# Changing a helical minibinder against an Aspergillus dioxygenase

The target is an Fe2OG dioxygenase domain-containing protein from Aspergillus, possibly just one domain of it.

Target sequence: MRADLESARIKSLPNDGFYIADFISEDEEEFLLRKITTAPLPRWTHLAHRRLQSWPSALTKSNALISFPLPSWLVSPIITPRFDSLGLFADAPHRAPNHVLVNEYRPGQGIMPHEDGAAYYPLVATVSLGAPIVLDLYEKSEDGDGNGHGRRPVYRILQERRSLLVTTKSIYTDFLHGIAETSRDEGLGAESICNWDLLREPERYECGCLERETRISLTYRDVLKVASLGNTMRFLGSR

Its binding site is mostly loops, with a few helical and strand residues. The site spans target P40–R43, W55–K61, I66–P71 and A227–L236. The binder is a 75-residue helical miniprotein.

Starting binder: SKFKEELIEMMNIYIRMIEWGIAEKELTLEYLRKALKEAKRLKKGVEKDPDFKPVVKKFEKVIEKLKKAIEEAEQ

All structures and binding outcomes here are computed rather than measured. Each step is compared with the current lead, the best design so far, initially the starting binder. Changes are always in the binder, and target residues are labelled as such.

## Step 1: E26M + L42Y

Problem: Loop residue E26 forms a salt bridge with target K35, touches target P71 and hydrogen-bonds to target W73. L42, in helix 2, meets target L229 and M233. What does E26M + L42Y do?

Solution: Predicted binding is essentially unchanged, so the lead stays. M26 keeps only target P71, while Y42 retains leucine's partners and hydrogen-bonds to the target G230 backbone. Gains and losses may cancel.

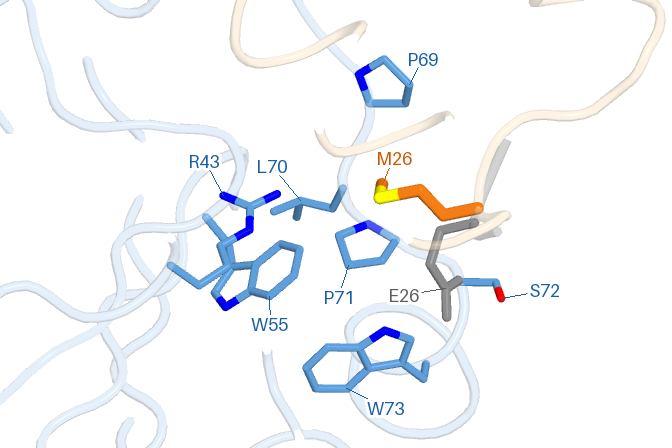
E26M near target W55, P71 and W73, with the old side chain gray, the new one orange and target residues blue. In every panel, a dashed line is a polar contact in that particular model; a bond that most other predictions lack is treated as absent in the text.

## Step 2: L7M + E24K

Problem: In helix 1, L7 lies against target T232, M233 and L236. E24 meets target P40 and W55 and forms a salt bridge with target R43. How does L7M + E24K fare?

Solution: It comes out behind in the prediction and is dropped. M7 keeps the same partners, but K24 only grazes target T38. Placing a positive charge near the arginine is the likelier cause, though neither change is isolated.

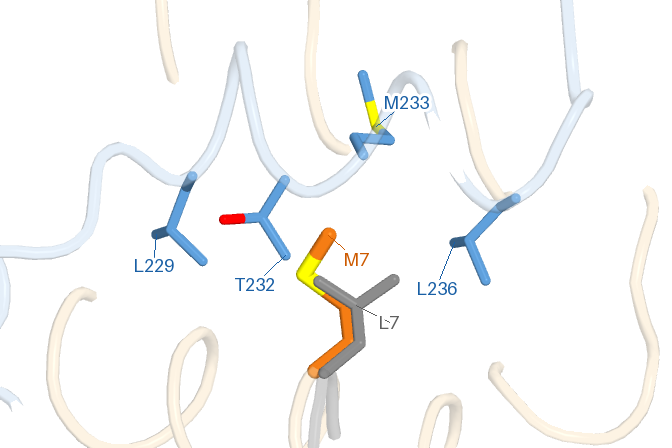
L7M beside target T232, M233 and L236.

## Step 3: L27W + G45Y

Problem: Loop residue L27 touches target F68, and G45, in helix 2, hardly reaches target M233. What follows from L27W + G45Y?

Solution: The pair is computed to be unfavorable and is discarded. W27 still meets target F68, and Y45 lies against target M233 and R234. However, M10, Y14 and E26 each lose packing, suggesting that the added bulk shifts the fit.

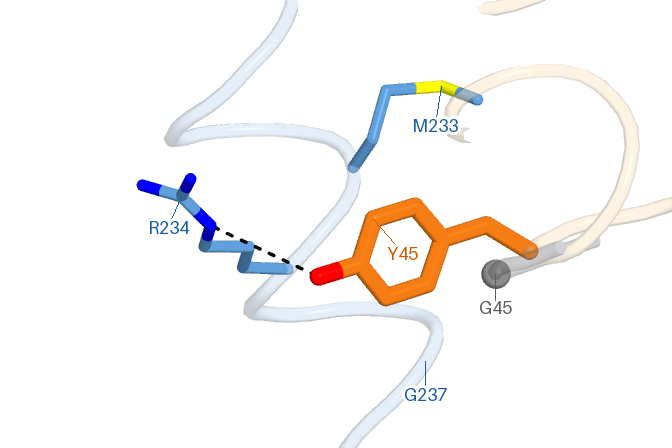
G45Y near target M233, R234 and G237.

## Step 4: Y14V

Problem: Y14, midway along helix 1, rests against target I66, F68 and L229. What is the effect of Y14V?

Solution: A large predicted loss rules it out. V14 retains target I66 and L229 but not F68, and I13 loses target T60. Valine is probably too small to fill this hydrophobic space, and it also favors helices less.

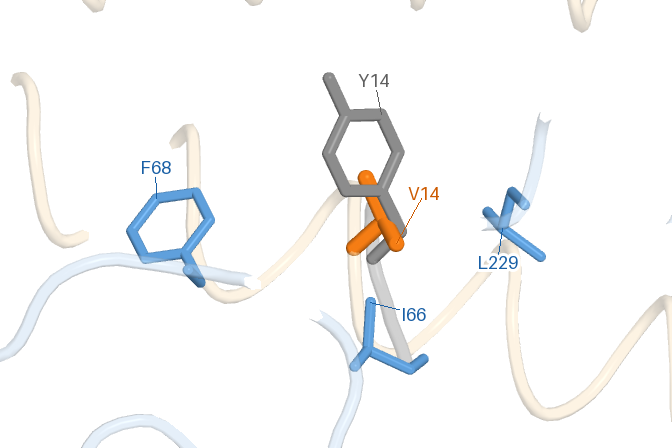
Y14V among target I66, F68 and L229.

## Step 5: M17L

Problem: M17, in helix 1, contacts target P56, S57, I66 and F68. How does M17L compare?

Solution: The prediction is about level, and the lead stands. L17 has the same partners, so one medium-sized hydrophobic side chain seems to substitute for another.

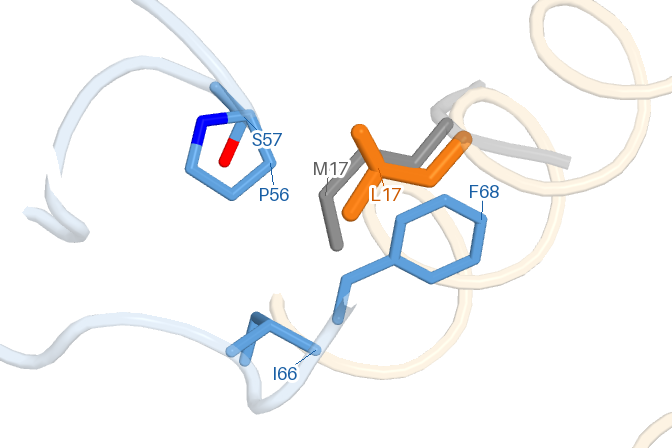
M17L beside target P56, S57, I66 and F68.

## Step 6: M17N

Problem: M17 still sits against target P56, S57, I66 and F68. What happens with M17N?

Solution: Predicted binding is improved, and this design becomes the current lead. N17 touches only target F68, which Y14 now loses. The contacts do not explain the gain, though a smaller, polar residue may suit the nearby target loop.

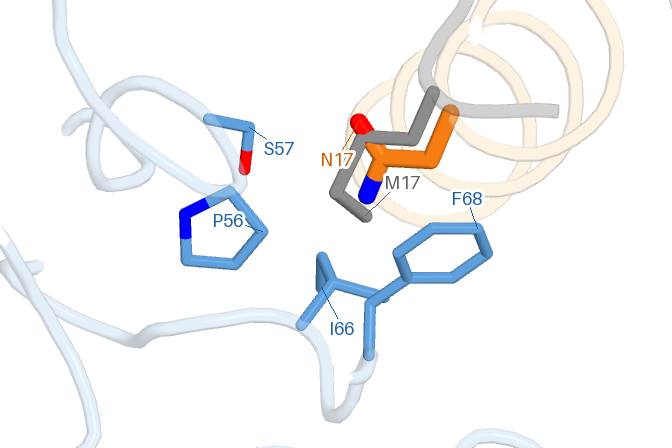
M17N beside target P56, S57, I66 and F68.

## Step 7: Y31A + L42V

Problem: In helix 2, Y31 covers target F68 and P69, and L42 meets target L229 and M233. What does Y31A + L42V bring?

Solution: The result is a predicted loss, so neither is kept. V42 preserves leucine's partners, whereas A31 has no stable contact. Removing the aromatic ring may be the main cost, but the pair cannot establish that.

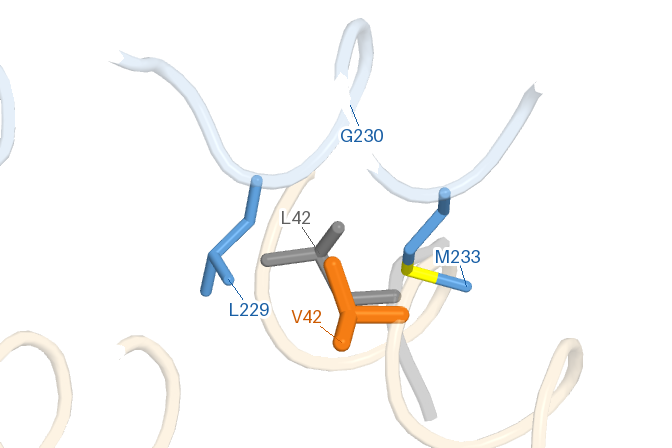
L42V near target L229, G230 and M233.

## Step 8: Y14I + N17E

Problem: In the current lead, Y14 touches target I66 and L229, and N17 touches target F68. How does Y14I + N17E turn out?

Solution: It falls far behind in the prediction and is rejected. The binder has no reliable modelled placement, so no new contacts can be described. Losing the ring, adding charge beside a hydrophobic patch, or both could be responsible.

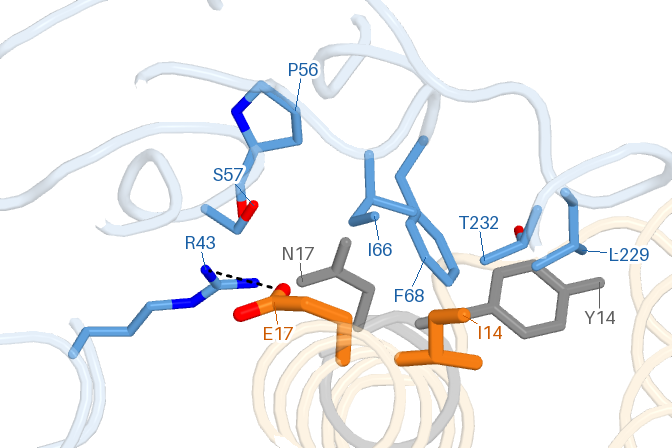
Y14I + N17E near target S57, I66, F68 and L229.

## Step 9: E9N + G45D

Problem: E9, in helix 1, lies against target T60 and hydrogen-bonds to the target K61 backbone. G45 only skims target M233. What does E9N + G45D do?

Solution: Predicted binding is reduced, and the lead holds. N9 loses the hydrogen bond, perhaps for lack of reach, and D45 brings a charge against hydrophobic target M233. K4 and F52 also lose target L236. Either change could contribute.

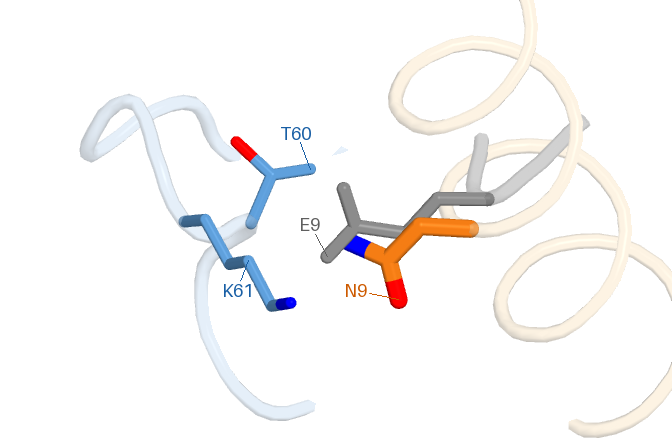
E9N beside target T60 and K61.

## Step 10: E26W + A35M

Problem: E26 now pairs with target K35, touches target P71 and hydrogen-bonds to the target S72 backbone. A35, in helix 2, has no consistent contact. What comes of E26W + A35M?

Solution: The pair is computed to be favorable, and both enter the current lead. W26 spreads across target W55, F68, P69, L70 and P71. M35 reaches target F68 and P69, while Y14 and I18 gain target F68 and Y31 loses it. Covering this aromatic, proline-rich surface probably outweighs the lost polar bonds.

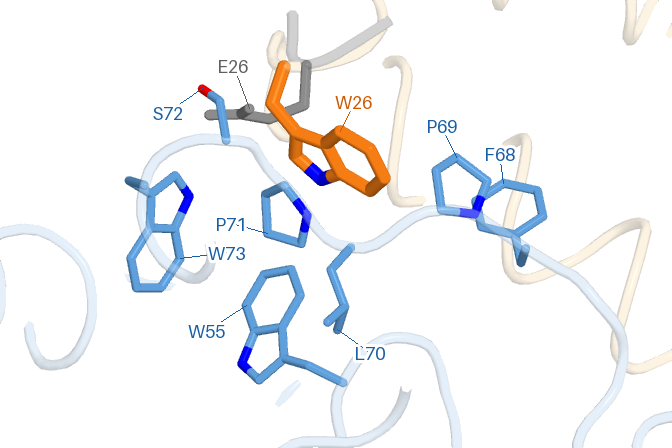
E26W among target W55, F68, P69, L70 and P71.

## Step 11: W26E

Problem: W26 covers target W55 and F68–P71. What happens when W26E is made with M35 left in place?

Solution: Predicted binding is sharply reduced, so W26 stays. E26 recovers the salt bridge to target K35 but packs only against target P71. Y14, I18 and M35 all lose target F68. This single change isolates tryptophan's importance and suggests that it also seats its neighbors.

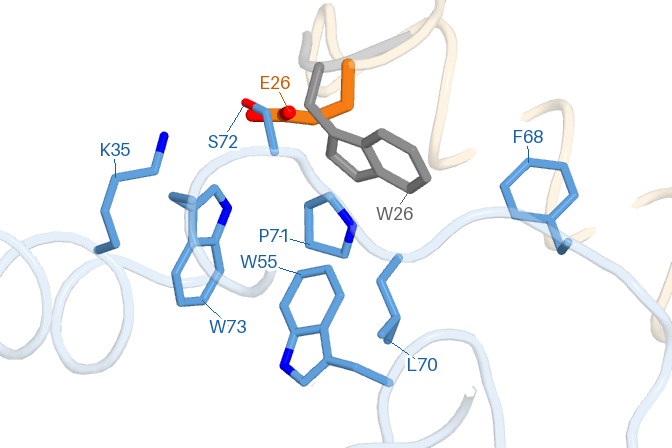
W26E near target K35, W55, F68 and P71.

## Step 12: E24D

Problem: E24 lies against target P40 and W55 and pairs with target R43. How does E24D fare?

Solution: It comes out behind in the prediction, and E24 remains. D24 just brushes target P40 and W55, with no salt bridge. The charge is the same, so the shorter reach is the likely problem.

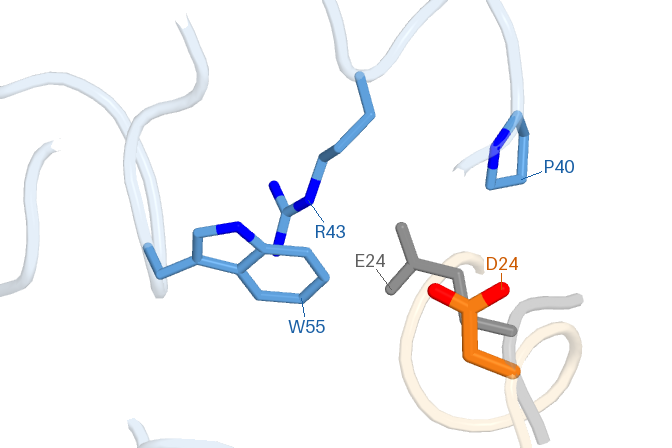
E24D beside target P40, R43 and W55.

## Step 13: K4Q + F52Y

Problem: K4, in helix 1, and F52, in helix 3, both touch target L236. What is the effect of K4Q + F52Y?

Solution: Predicted binding is practically unchanged, and neither is adopted. Q4 makes no lasting contact and Y52 only grazes target L236, while V46 gains target M233. These edge contacts appear to matter little.

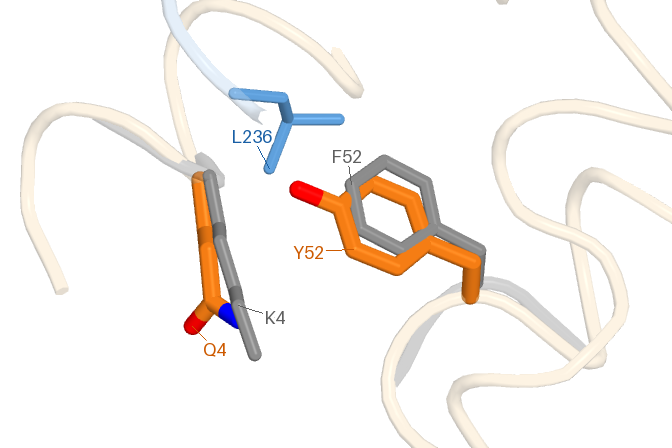
K4Q + F52Y around target L236.

## Step 14: E24Y

Problem: E24 retains its packing against target P40 and W55 and its salt bridge to target R43. What does E24Y do?

Solution: The change is computed to be unfavorable and is set aside. Y24 touches only target P40, and W26 loses target P69 and L70. The ring gives up the charge pairing and may also displace the tryptophan.

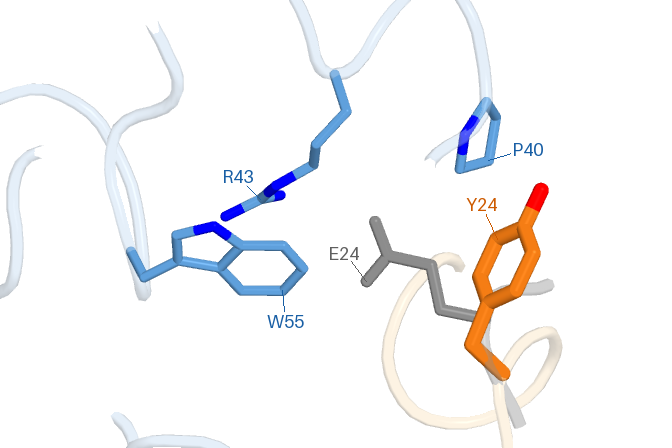
E24Y beside target P40, R43 and W55.

## Step 15: E6I + Y14F

Problem: E6, in helix 1, has no stable contact in the current lead. Y14 meets target I66, F68 and L229. How does E6I + Y14F compare?

Solution: The predicted loss is large, and the lead is retained. I6 makes no stable contact either, F14 keeps only target L229, and M35 loses target F68 and P69. Tyrosine's hydroxyl may help position the ring, although Y14 shows no hydrogen bond to the target and E6I could share the blame.

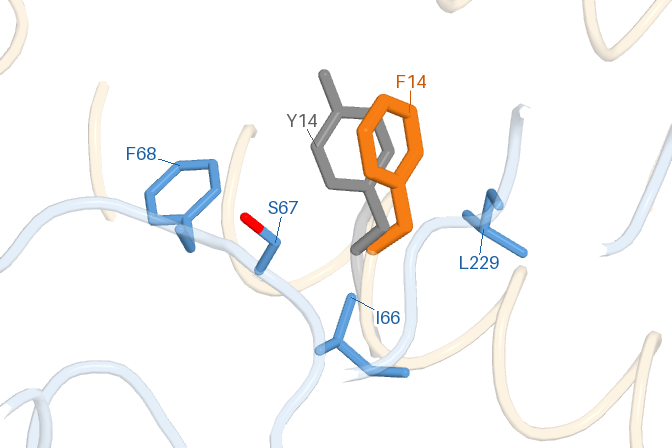
Y14F near target I66, F68 and L229.

## Step 16: I13T + Y14L

Problem: I13, in helix 1, contacts target T60 and I66, next to Y14 against target I66, F68 and L229. What follows from I13T + Y14L?

Solution: Predicted binding is reduced, so both are dropped. L14 keeps tyrosine's partners, but T13 loses target T60, E24 loses target P40 and W55, and M35 loses target P69. The smaller side chains may seat the helix differently, though their effects cannot be separated.

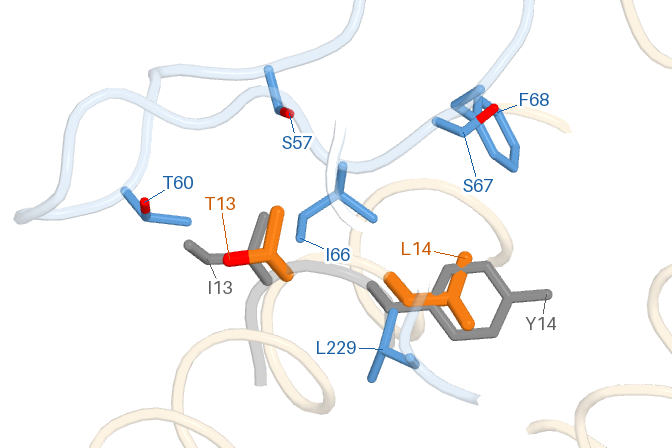
I13T + Y14L near target T60, I66, F68 and L229.

## Step 17: W20L

Problem: W20, in helix 1, rests against target P42 and R43. What does W20L bring?

Solution: It yields a predicted gain and becomes the current lead. L20 keeps both partners, R16 gains a hydrogen bond to the target P42 backbone, and V46 meets target M233. The smaller side chain may let the helix settle closer.

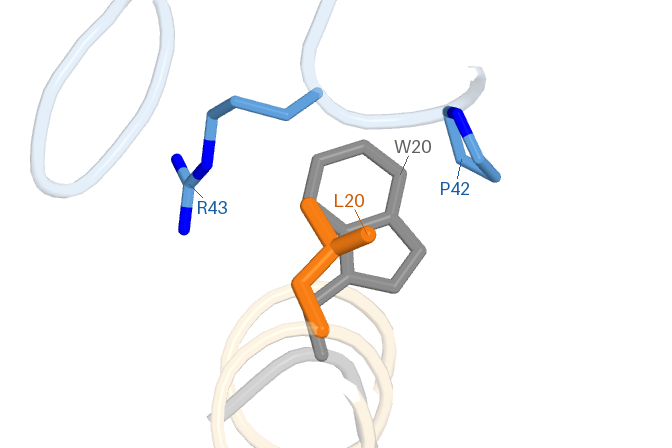
W20L beside target P42 and R43.

## Step 18: W26E

Problem: With L20 present, W26 still spans target W55 and F68–P71. How does W26E fare in this setting?

Solution: It comes out far behind in the prediction, and W26 is kept. E26 pairs with target K35, touches target P71 and hydrogen-bonds to target W73, while M35 loses target P69. Polar bonds again seem a poor exchange for broad ring packing.

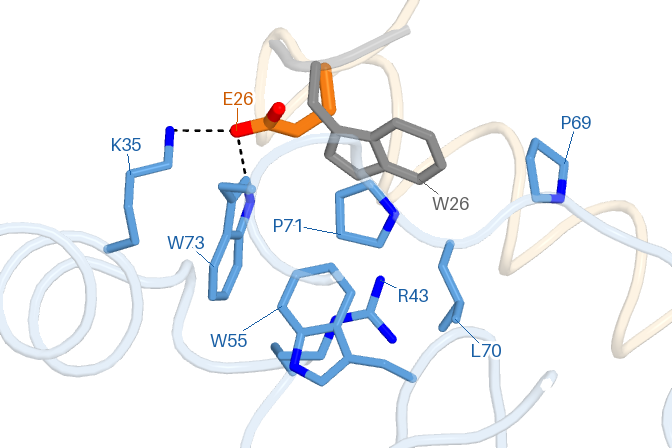
W26E near target K35, W55, P71 and W73.

## The final design

The best design carries M17N + W20L + E26W + A35M. Its predicted binding is far better than the starting binder's, and its interface is modelled with confidence.

Final binder: SKFKEELIEMMNIYIRNIELGIAEKWLTLEYLRKMLKEAKRLKKGVEKDPDFKPVVKKFEKVIEKLKKAIEEAEQ

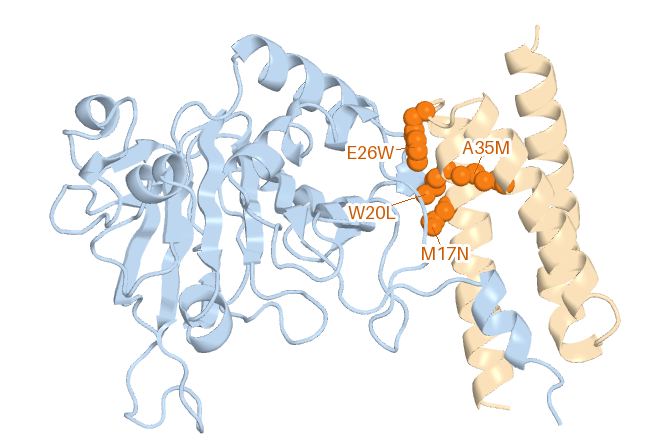
The whole final complex, with the target pale blue, the binder pale orange and side chains that differ from the start as orange spheres.

## What this target wants from a binder

The predictions favor hydrophobic coverage around target F68. Binder position 26 needs tryptophan rather than glutamate across target W55 and F68–P71. Position 14 does best with tyrosine against target I66, F68 and L229. Every design replacing it is predicted to bind less well, although only valine is tried alone.

At binder position 24, the predictions favor glutamate, with both the charge and the length to pair with target R43. They prefer asparagine to methionine at 17 and leucine to tryptophan at 20, so a larger side chain is not always an advantage.

Binder L7, M10, M11, L42 and V46 supply hydrophobic packing along target L229–L236. E9, I13, Y31 and M35 are reasonable to keep, though none is changed alone. The predictions argue against shortening or neutralizing E24 and removing the rings at 14 and 26. More tentatively, they disfavor added bulk at 27 and 45 and negative charge at 17 or 45.